The binder covers a largely helical surface on a STAS domain-containing protein from Solimonas. Aromatic and aliphatic side chains form a hydrophobic patch there, with acidic residues and arginines around it. The binder is a nanobody, numbered sequentially along its chain.

Target: MSGLPEKLDLHSVPGLMPRADMLAASGTLDLSGVRQVDSAGVAFLVELQRRARRQQRDLSYTGAGERLRRLAAFFEVDTLLKLA

Starting nanobody: QVQLQESGGGLVQPGGSLRLSCAASGLTGRIAMLSWYRQAPGKERELVATTSGNGAYTQYADSVKGRFTISRDNAKNTVSLQMNSLKPEDTAVYYCNLILRSRGVIDAYWGQGTQVTVSS

Co-folded model of the target and the binder:
């Protein structure tokens, strides 16, 4: 299902990396449960998009909260992440 | 074509300092994120410090906050990590990471890593 923790951050991202290929293949990944995010979380979402592209799959994110959207905009990657 | 080269690692005693540098070449777009990660033996690679391409946003891992400083020299396309008050727990291979946006595509690049060993 979502498979993402409430805190998507420098503490949680390393444990998610083994699942990155699976998450990238999901087509749509629900972020509505993500309450806290930092730059490691944004970098992880970038990595999923990169993996999806290498798999020749589309990946979009749904339910992204305002904090995530603002942080991604800070890095100027918000439009490229395909946040719905 | 994009290449990252780290330098500045080495052996240092607890309480000492090191300055890591990462030289970037072959850039084909705008830098979104510049980061240092580290990986200790038997552990997963973890974020140490990040700064945005425009320098307006900077984040440090709690374990290094106040001791490490990430900085960028735009003239030389280098990013540095000043590491003060080093502890044995900081022993790891340190990796430079660059996220680049170009022509609607996001890509990430990694250096080969530089070893930092903090030991008495």

All structures and shifts in binding here come from computation, not experiment. Each variant is built on the working design, the best so far, and compared with it.

## Variant 1: T50G + R101N

T50G + R101N is strongly disfavored by the calculation. In the starting design, CDR2 residue T50 rests against target S39, while CDR3 residue R101 hydrogen-bonds to the backbone of target E76 and lies against E76 and L80. The variant cannot be placed reliably. Glycine removes a side chain and asparagine shortens the reach, so either could be responsible.

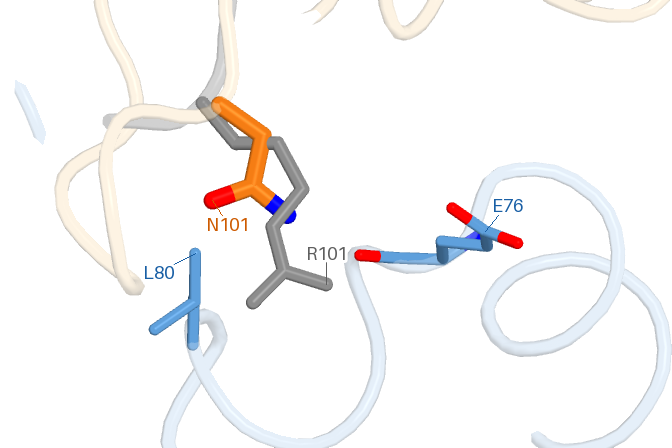
R101N overlaid on the earlier design's pose, with the old side chain gray, the new one orange, and target E76 and L80 blue. The close-ups each come from a single predicted structure, whose polar contacts are dashed; the text goes by what most predictions agree on, which may be fewer bonds.

## Variant 2: A108S

The calculation favors A108S, which enters the working design. This CDR3 position touches target R50 both before and after. A small hydroxyl group plausibly suits an arginine neighbor, but no new hydrogen bond appears, so the contacts leave the gain unexplained.

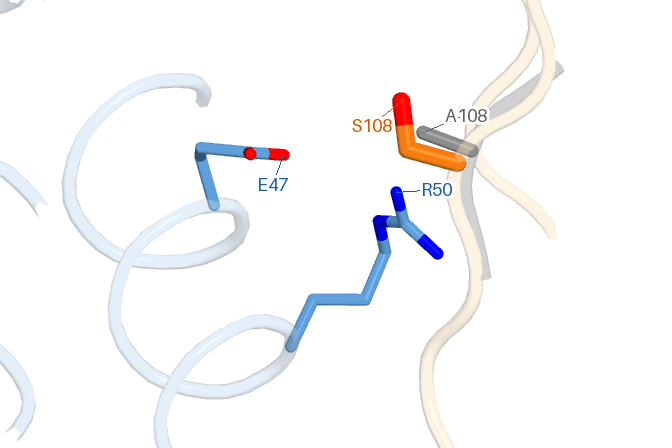
A108S beside target E47 and R50.

## Variant 3: M33W + D107E

M33W + D107E is heavily disfavored. M33, in CDR1, sits against target S39, A43 and F75, and D107, in CDR3, forms a salt bridge with target R53. No dependable binding mode emerges afterward. Tryptophan may be too bulky, or the longer glutamate may misplace its charge.

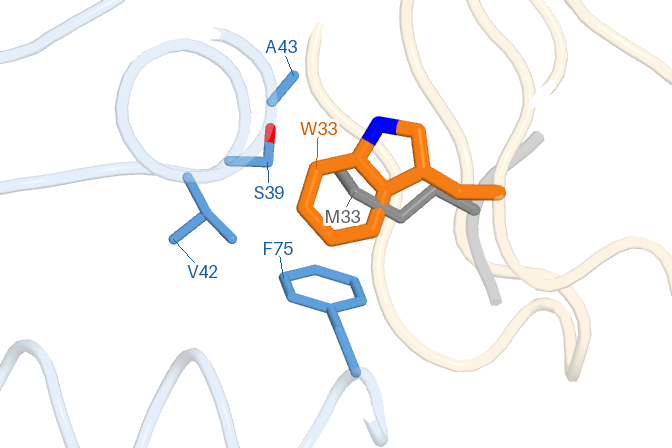
M33W with target S39, V42, A43 and F75.

## Variant 4: M33L + G104T

M33L + G104T is favored, and both changes are carried forward. Leucine keeps methionine's contact with target F75 but gives up S39 and A43. Position 104, in CDR3, only grazes target L80 either way.

Elsewhere, binder Y57 leaves target L71, settles against S39 and hydrogen-bonds to its backbone, while framework E44 gains contact with target P18. The shorter leucine may make room for Y57, though neither change can be credited alone.

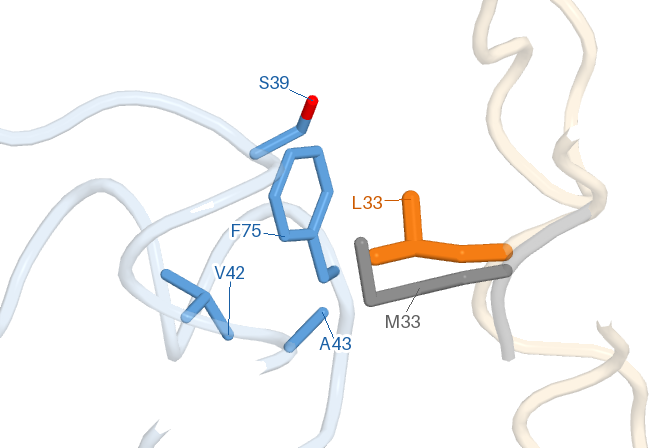
M33L with target S39, V42, A43 and F75.

## Variant 5: N54Q + R101T

The calculation strongly disfavors N54Q + R101T. N54, in CDR2, has no lasting contact, and glutamine merely brushes target E76. T101 still reaches target L80 but loses arginine's contact with E76, including the backbone hydrogen bond. Binder Y57 regains target L71, and T50 loses its hold on S39. The missing hydrogen bond is a likely cost, although the pairing prevents a firm assignment.

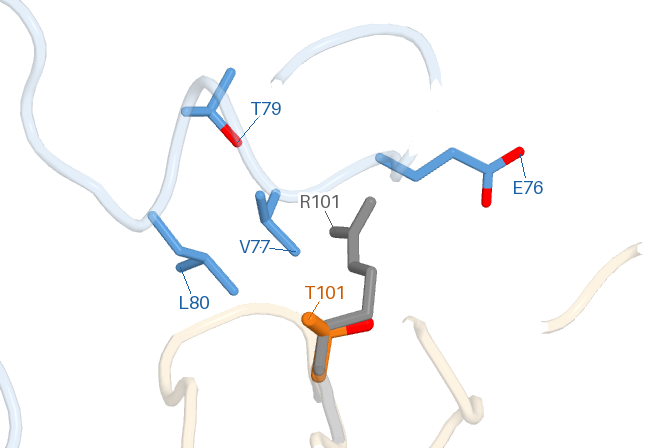
R101T near target E76, V77, T79 and L80.

## Variant 6: L33N + Y57W

L33N + Y57W is also sharply disfavored. Binder L33 and Y57 both lean on target F75, and Y57, in CDR2, hydrogen-bonds to the S39 backbone. The variant's position on the target is uncertain. Asparagine brings a polar amide to a hydrophobic site, while tryptophan enlarges the ring and drops the hydroxyl, so both are plausible liabilities.

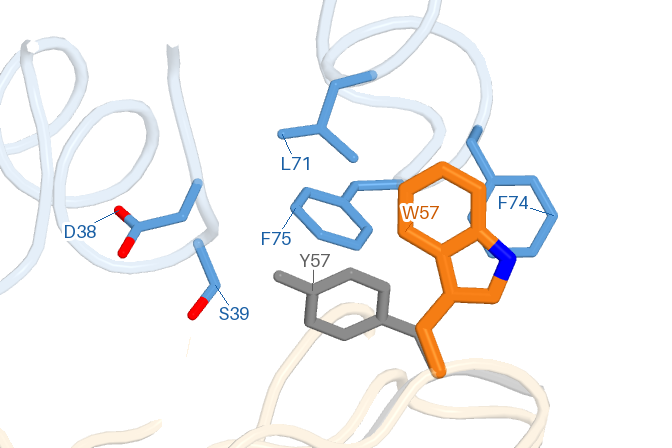
Y57W overlaid on the earlier design's pose, with target S39, L71, F74 and F75.

## Variant 7: V105L + I106V

The calculation favors V105L + I106V, and the pair joins the working design. V105, in CDR3, only skims target R53 and L80, whereas leucine lies properly against R53. V106 preserves isoleucine's contacts with target V46, V77 and L80, and its backbone hydrogen bond to R53.

Arginine's long stem offers a nonpolar surface, which leucine may exploit. That is the visible gain, but the two changes are not tested separately.

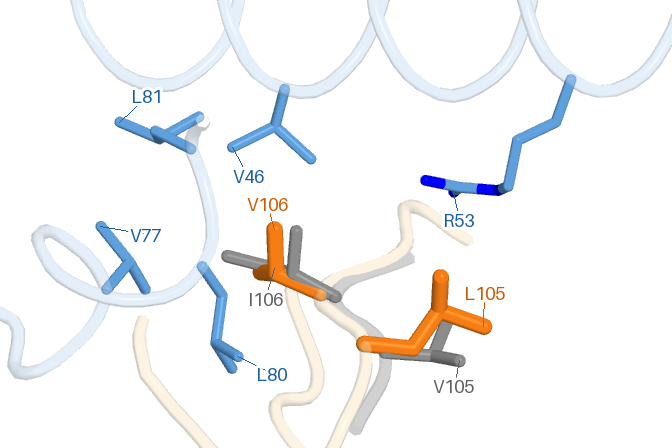
V105L and I106V with target V46, R53, V77 and L80.

## Variant 8: T50H

On its own, T50H is strongly disfavored. Threonine now touches target S39 only lightly, while histidine presses against it and forms a hydrogen bond. Binder Y57 also gains a hydrogen bond to S39, the S108 backbone gains one to target R50, and framework E46 reaches target P14.

However, framework L47 loses target L10 and A40, and binder A56 loses F74. The larger ring probably shifts the nanobody, trading hydrophobic contacts for polar ones that do not compensate.

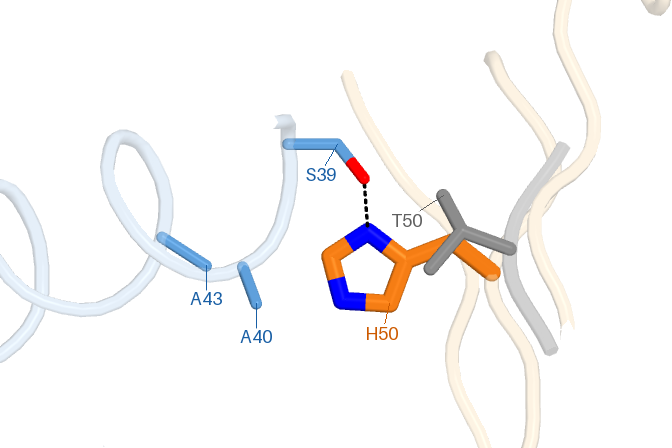
T50H near target S39, A40 and A43.

## Variant 9: N54D + A56S

N54D + A56S makes essentially no difference to the calculation and is not kept. In CDR2, position 54 loses its faint contact with target F74, and S56 touches that ring more lightly than alanine does. Binder S52 also loses target F75. This edge of the loop seems to tolerate modest polar changes.

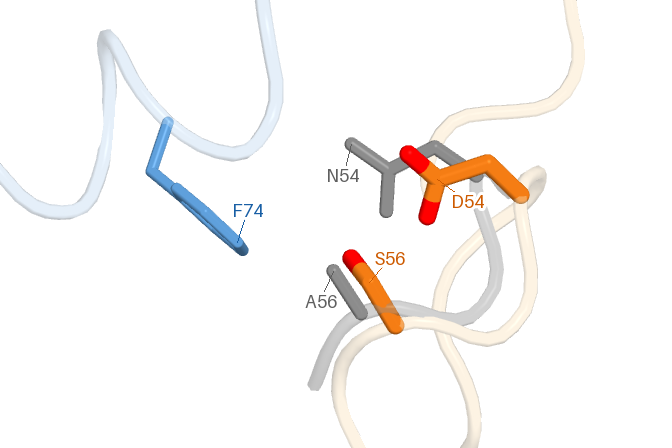
N54D and A56S beside target F74.

## Variant 10: R101W + R103W

R101W + R103W is disfavored by a wide margin. R101 supplies the hydrogen bond to the target E76 backbone and touches L80, which its CDR3 neighbor R103 hardly reaches. The variant has no trustworthy placement. Rigid, bulky rings may fit this loop poorly, and they remove positive charge near the acidic E76.

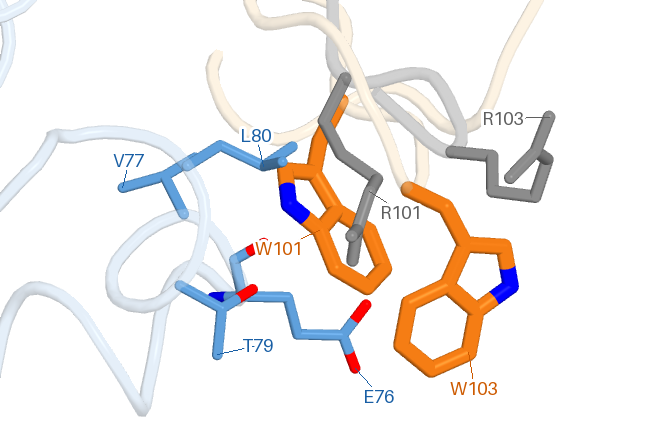
R101W and R103W overlaid on the earlier design's pose, with target E76, V77, T79 and L80.

## Variant 11: L33I

The calculation strongly disfavors the single change L33I. Leucine contacts target F75, but with isoleucine the complex cannot be modelled with confidence. The two are equal in size and similarly hydrophobic, so shape is the likely issue. Isoleucine branches next to the backbone, unlike leucine and methionine, and may crowd its surroundings.

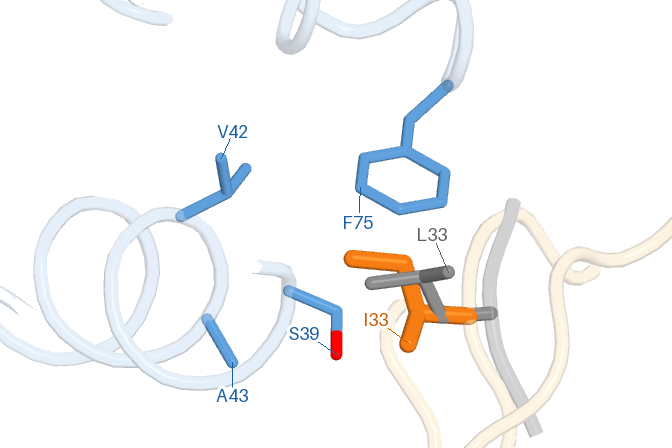
L33I with target S39, V42, A43 and F75.

## Variant 12: N54D + D107I

N54D + D107I is heavily disfavored. Binder N54 only brushes target F74, while D107 lies against target R50 and forms a salt bridge with R53. No reliable arrangement is found for the variant. Since N54D is tolerated in variant 9, suspicion falls on D107I, which puts an uncharged side chain beside the arginines.

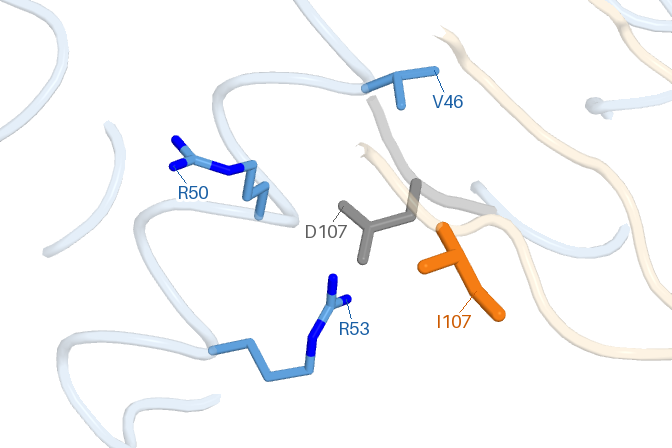
D107I near target V46, R50 and R53.

## Variant 13: S102T

The calculation is indifferent to S102T, so the working design keeps serine. Both residues make only glancing contact with target L80. The extra methyl group at this CDR3 position apparently has little to gain or disturb.

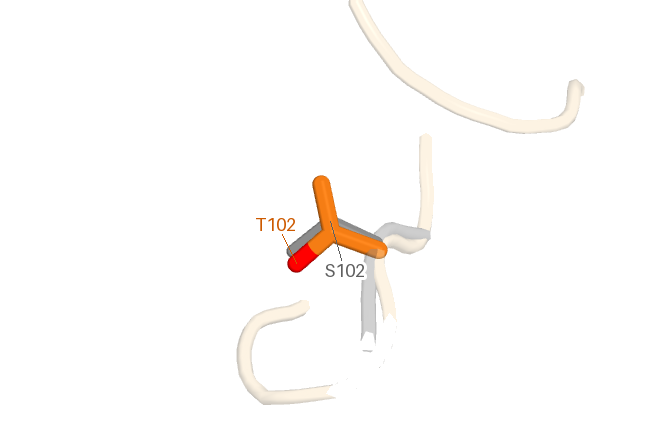
S102T, with no target residue close enough to be drawn.

## Variant 14: T50L + N54A

T50L + N54A is strongly disfavored. Leucine makes fuller contact with target S39 than threonine does, and A54 loses the slight touch on F74. Binder E46 and S108 gain contact with target P14 and R50, respectively. But A56 leaves target F74, and both Y57 and Q59 lose their hydrogen bonds to the S39 backbone.

The resemblance to T50H suggests that bulk at position 50 displaces CDR2, although N54A may contribute.

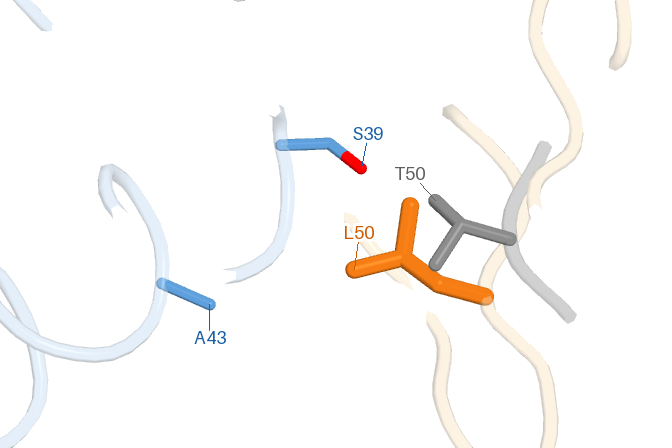
T50L beside target S39 and A43.

## Variant 15: R101K + T104V

The calculation comes down heavily against R101K + T104V. Lysine keeps the hydrogen bond to the target E76 backbone and the L80 contact, and also lies against E76. V104 grazes L80 just as threonine does. These contacts do not explain the result. Arginine's broad guanidinium group or threonine's hydroxyl may matter, but retaining the charge and that hydrogen bond is not enough here.

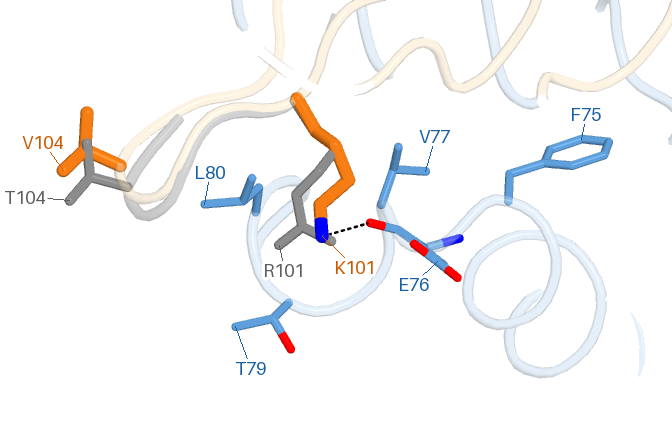
R101K with target F75, E76, V77, T79 and L80.

## Variant 16: Y57P

Y57P alone is sharply disfavored. Tyrosine spans target S39, L71, F74 and F75 and hydrogen-bonds to the S39 backbone. With proline, the binding mode is unresolved. Proline cannot cover that aromatic patch, and its constrained backbone may also distort CDR2.

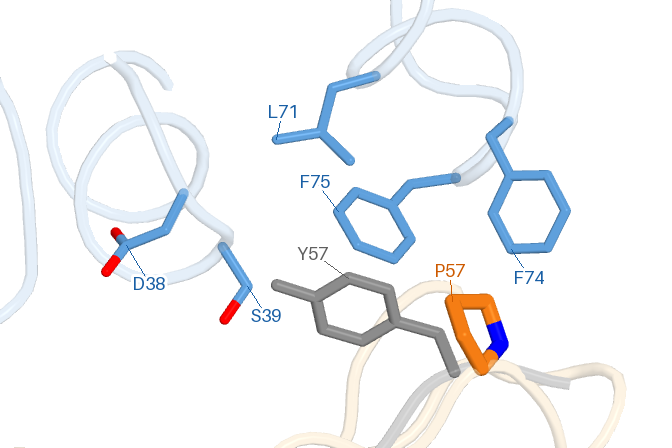
Y57P with target S39, L71, F74 and F75.

## Variant 17: Y57D + T104V

Y57D + T104V is strongly disfavored by the calculation. It removes the same tyrosine, along with a threonine that scarcely reaches target L80, and yields no credible placement. A short, charged aspartate is probably a poor partner for target L71, F74 and F75. That agrees with Y57P, although T104V also occurs in the disfavored variant 15 and may share responsibility.

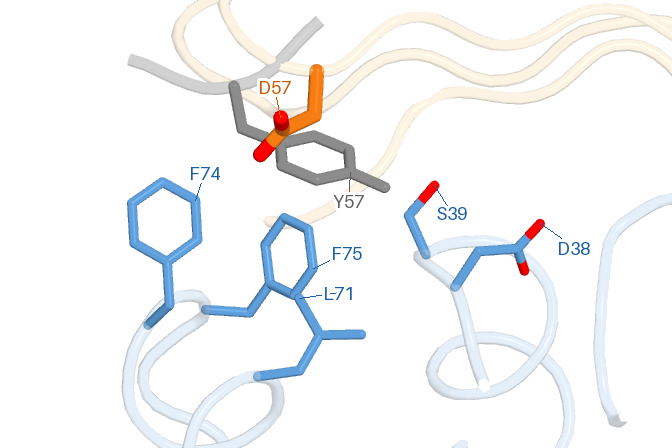
Y57D with target S39, L71, F74 and F75.

## What this target wants

The best design overall is variant 7, carrying M33L + G104T + V105L + I106V + A108S. Its predicted binding is far better than that of the starting nanobody, and its interface is modelled with confidence.

Final nanobody: QVQLQESGGGLVQPGGSLRLSCAASGLTGRIALLSWYRQAPGKERELVATTSGNGAYTQYADSVKGRFTISRDNAKNTVSLQMNSLKPEDTAVYYCNLILRSRTLVDSYWGQGTQVTVSS

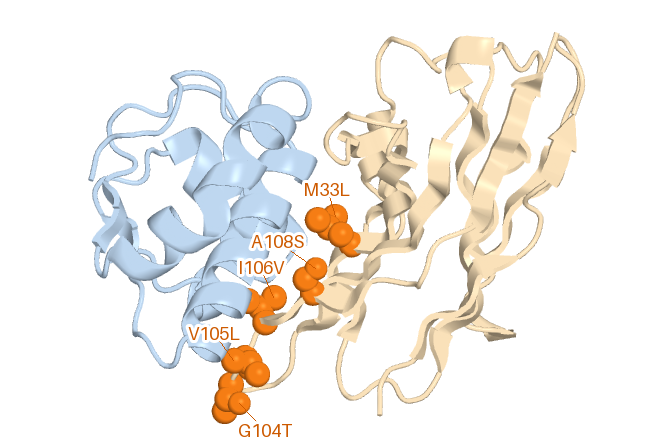
The final complex, with the target pale blue, the binder pale orange, and side chains that differ from the start as orange spheres.

Around target F74 and F75, the predictions favor tyrosine at binder position 57, which combines aromatic contact with a hydrogen bond to S39, and leucine at 33. Threonine is the preferred residue among those tried at 50. Binder Q59, with its hydrogen bonds to target D38 and S39, and framework E44 and L47 also contribute modelled contacts but are never varied.

In CDR3, the predictions favor arginine at 101 against the target E76 backbone and aspartate at 107 against R53, although both are changed only in pairs. Aliphatic I99, L105 and V106 cover target V46, V77, L80 and the side of R53. Serine at 108 and threonine at 104 belong to the favored design without a clear explanation in their contacts, while position 102 and the 54/56 edge tolerate small changes.

The predictions argue against extra bulk at 50, branching next to the backbone at 33, and loss of the tyrosine at 57. They also caution against replacing R101 or D107, since even conservative substitutions there occur only in disfavored variants.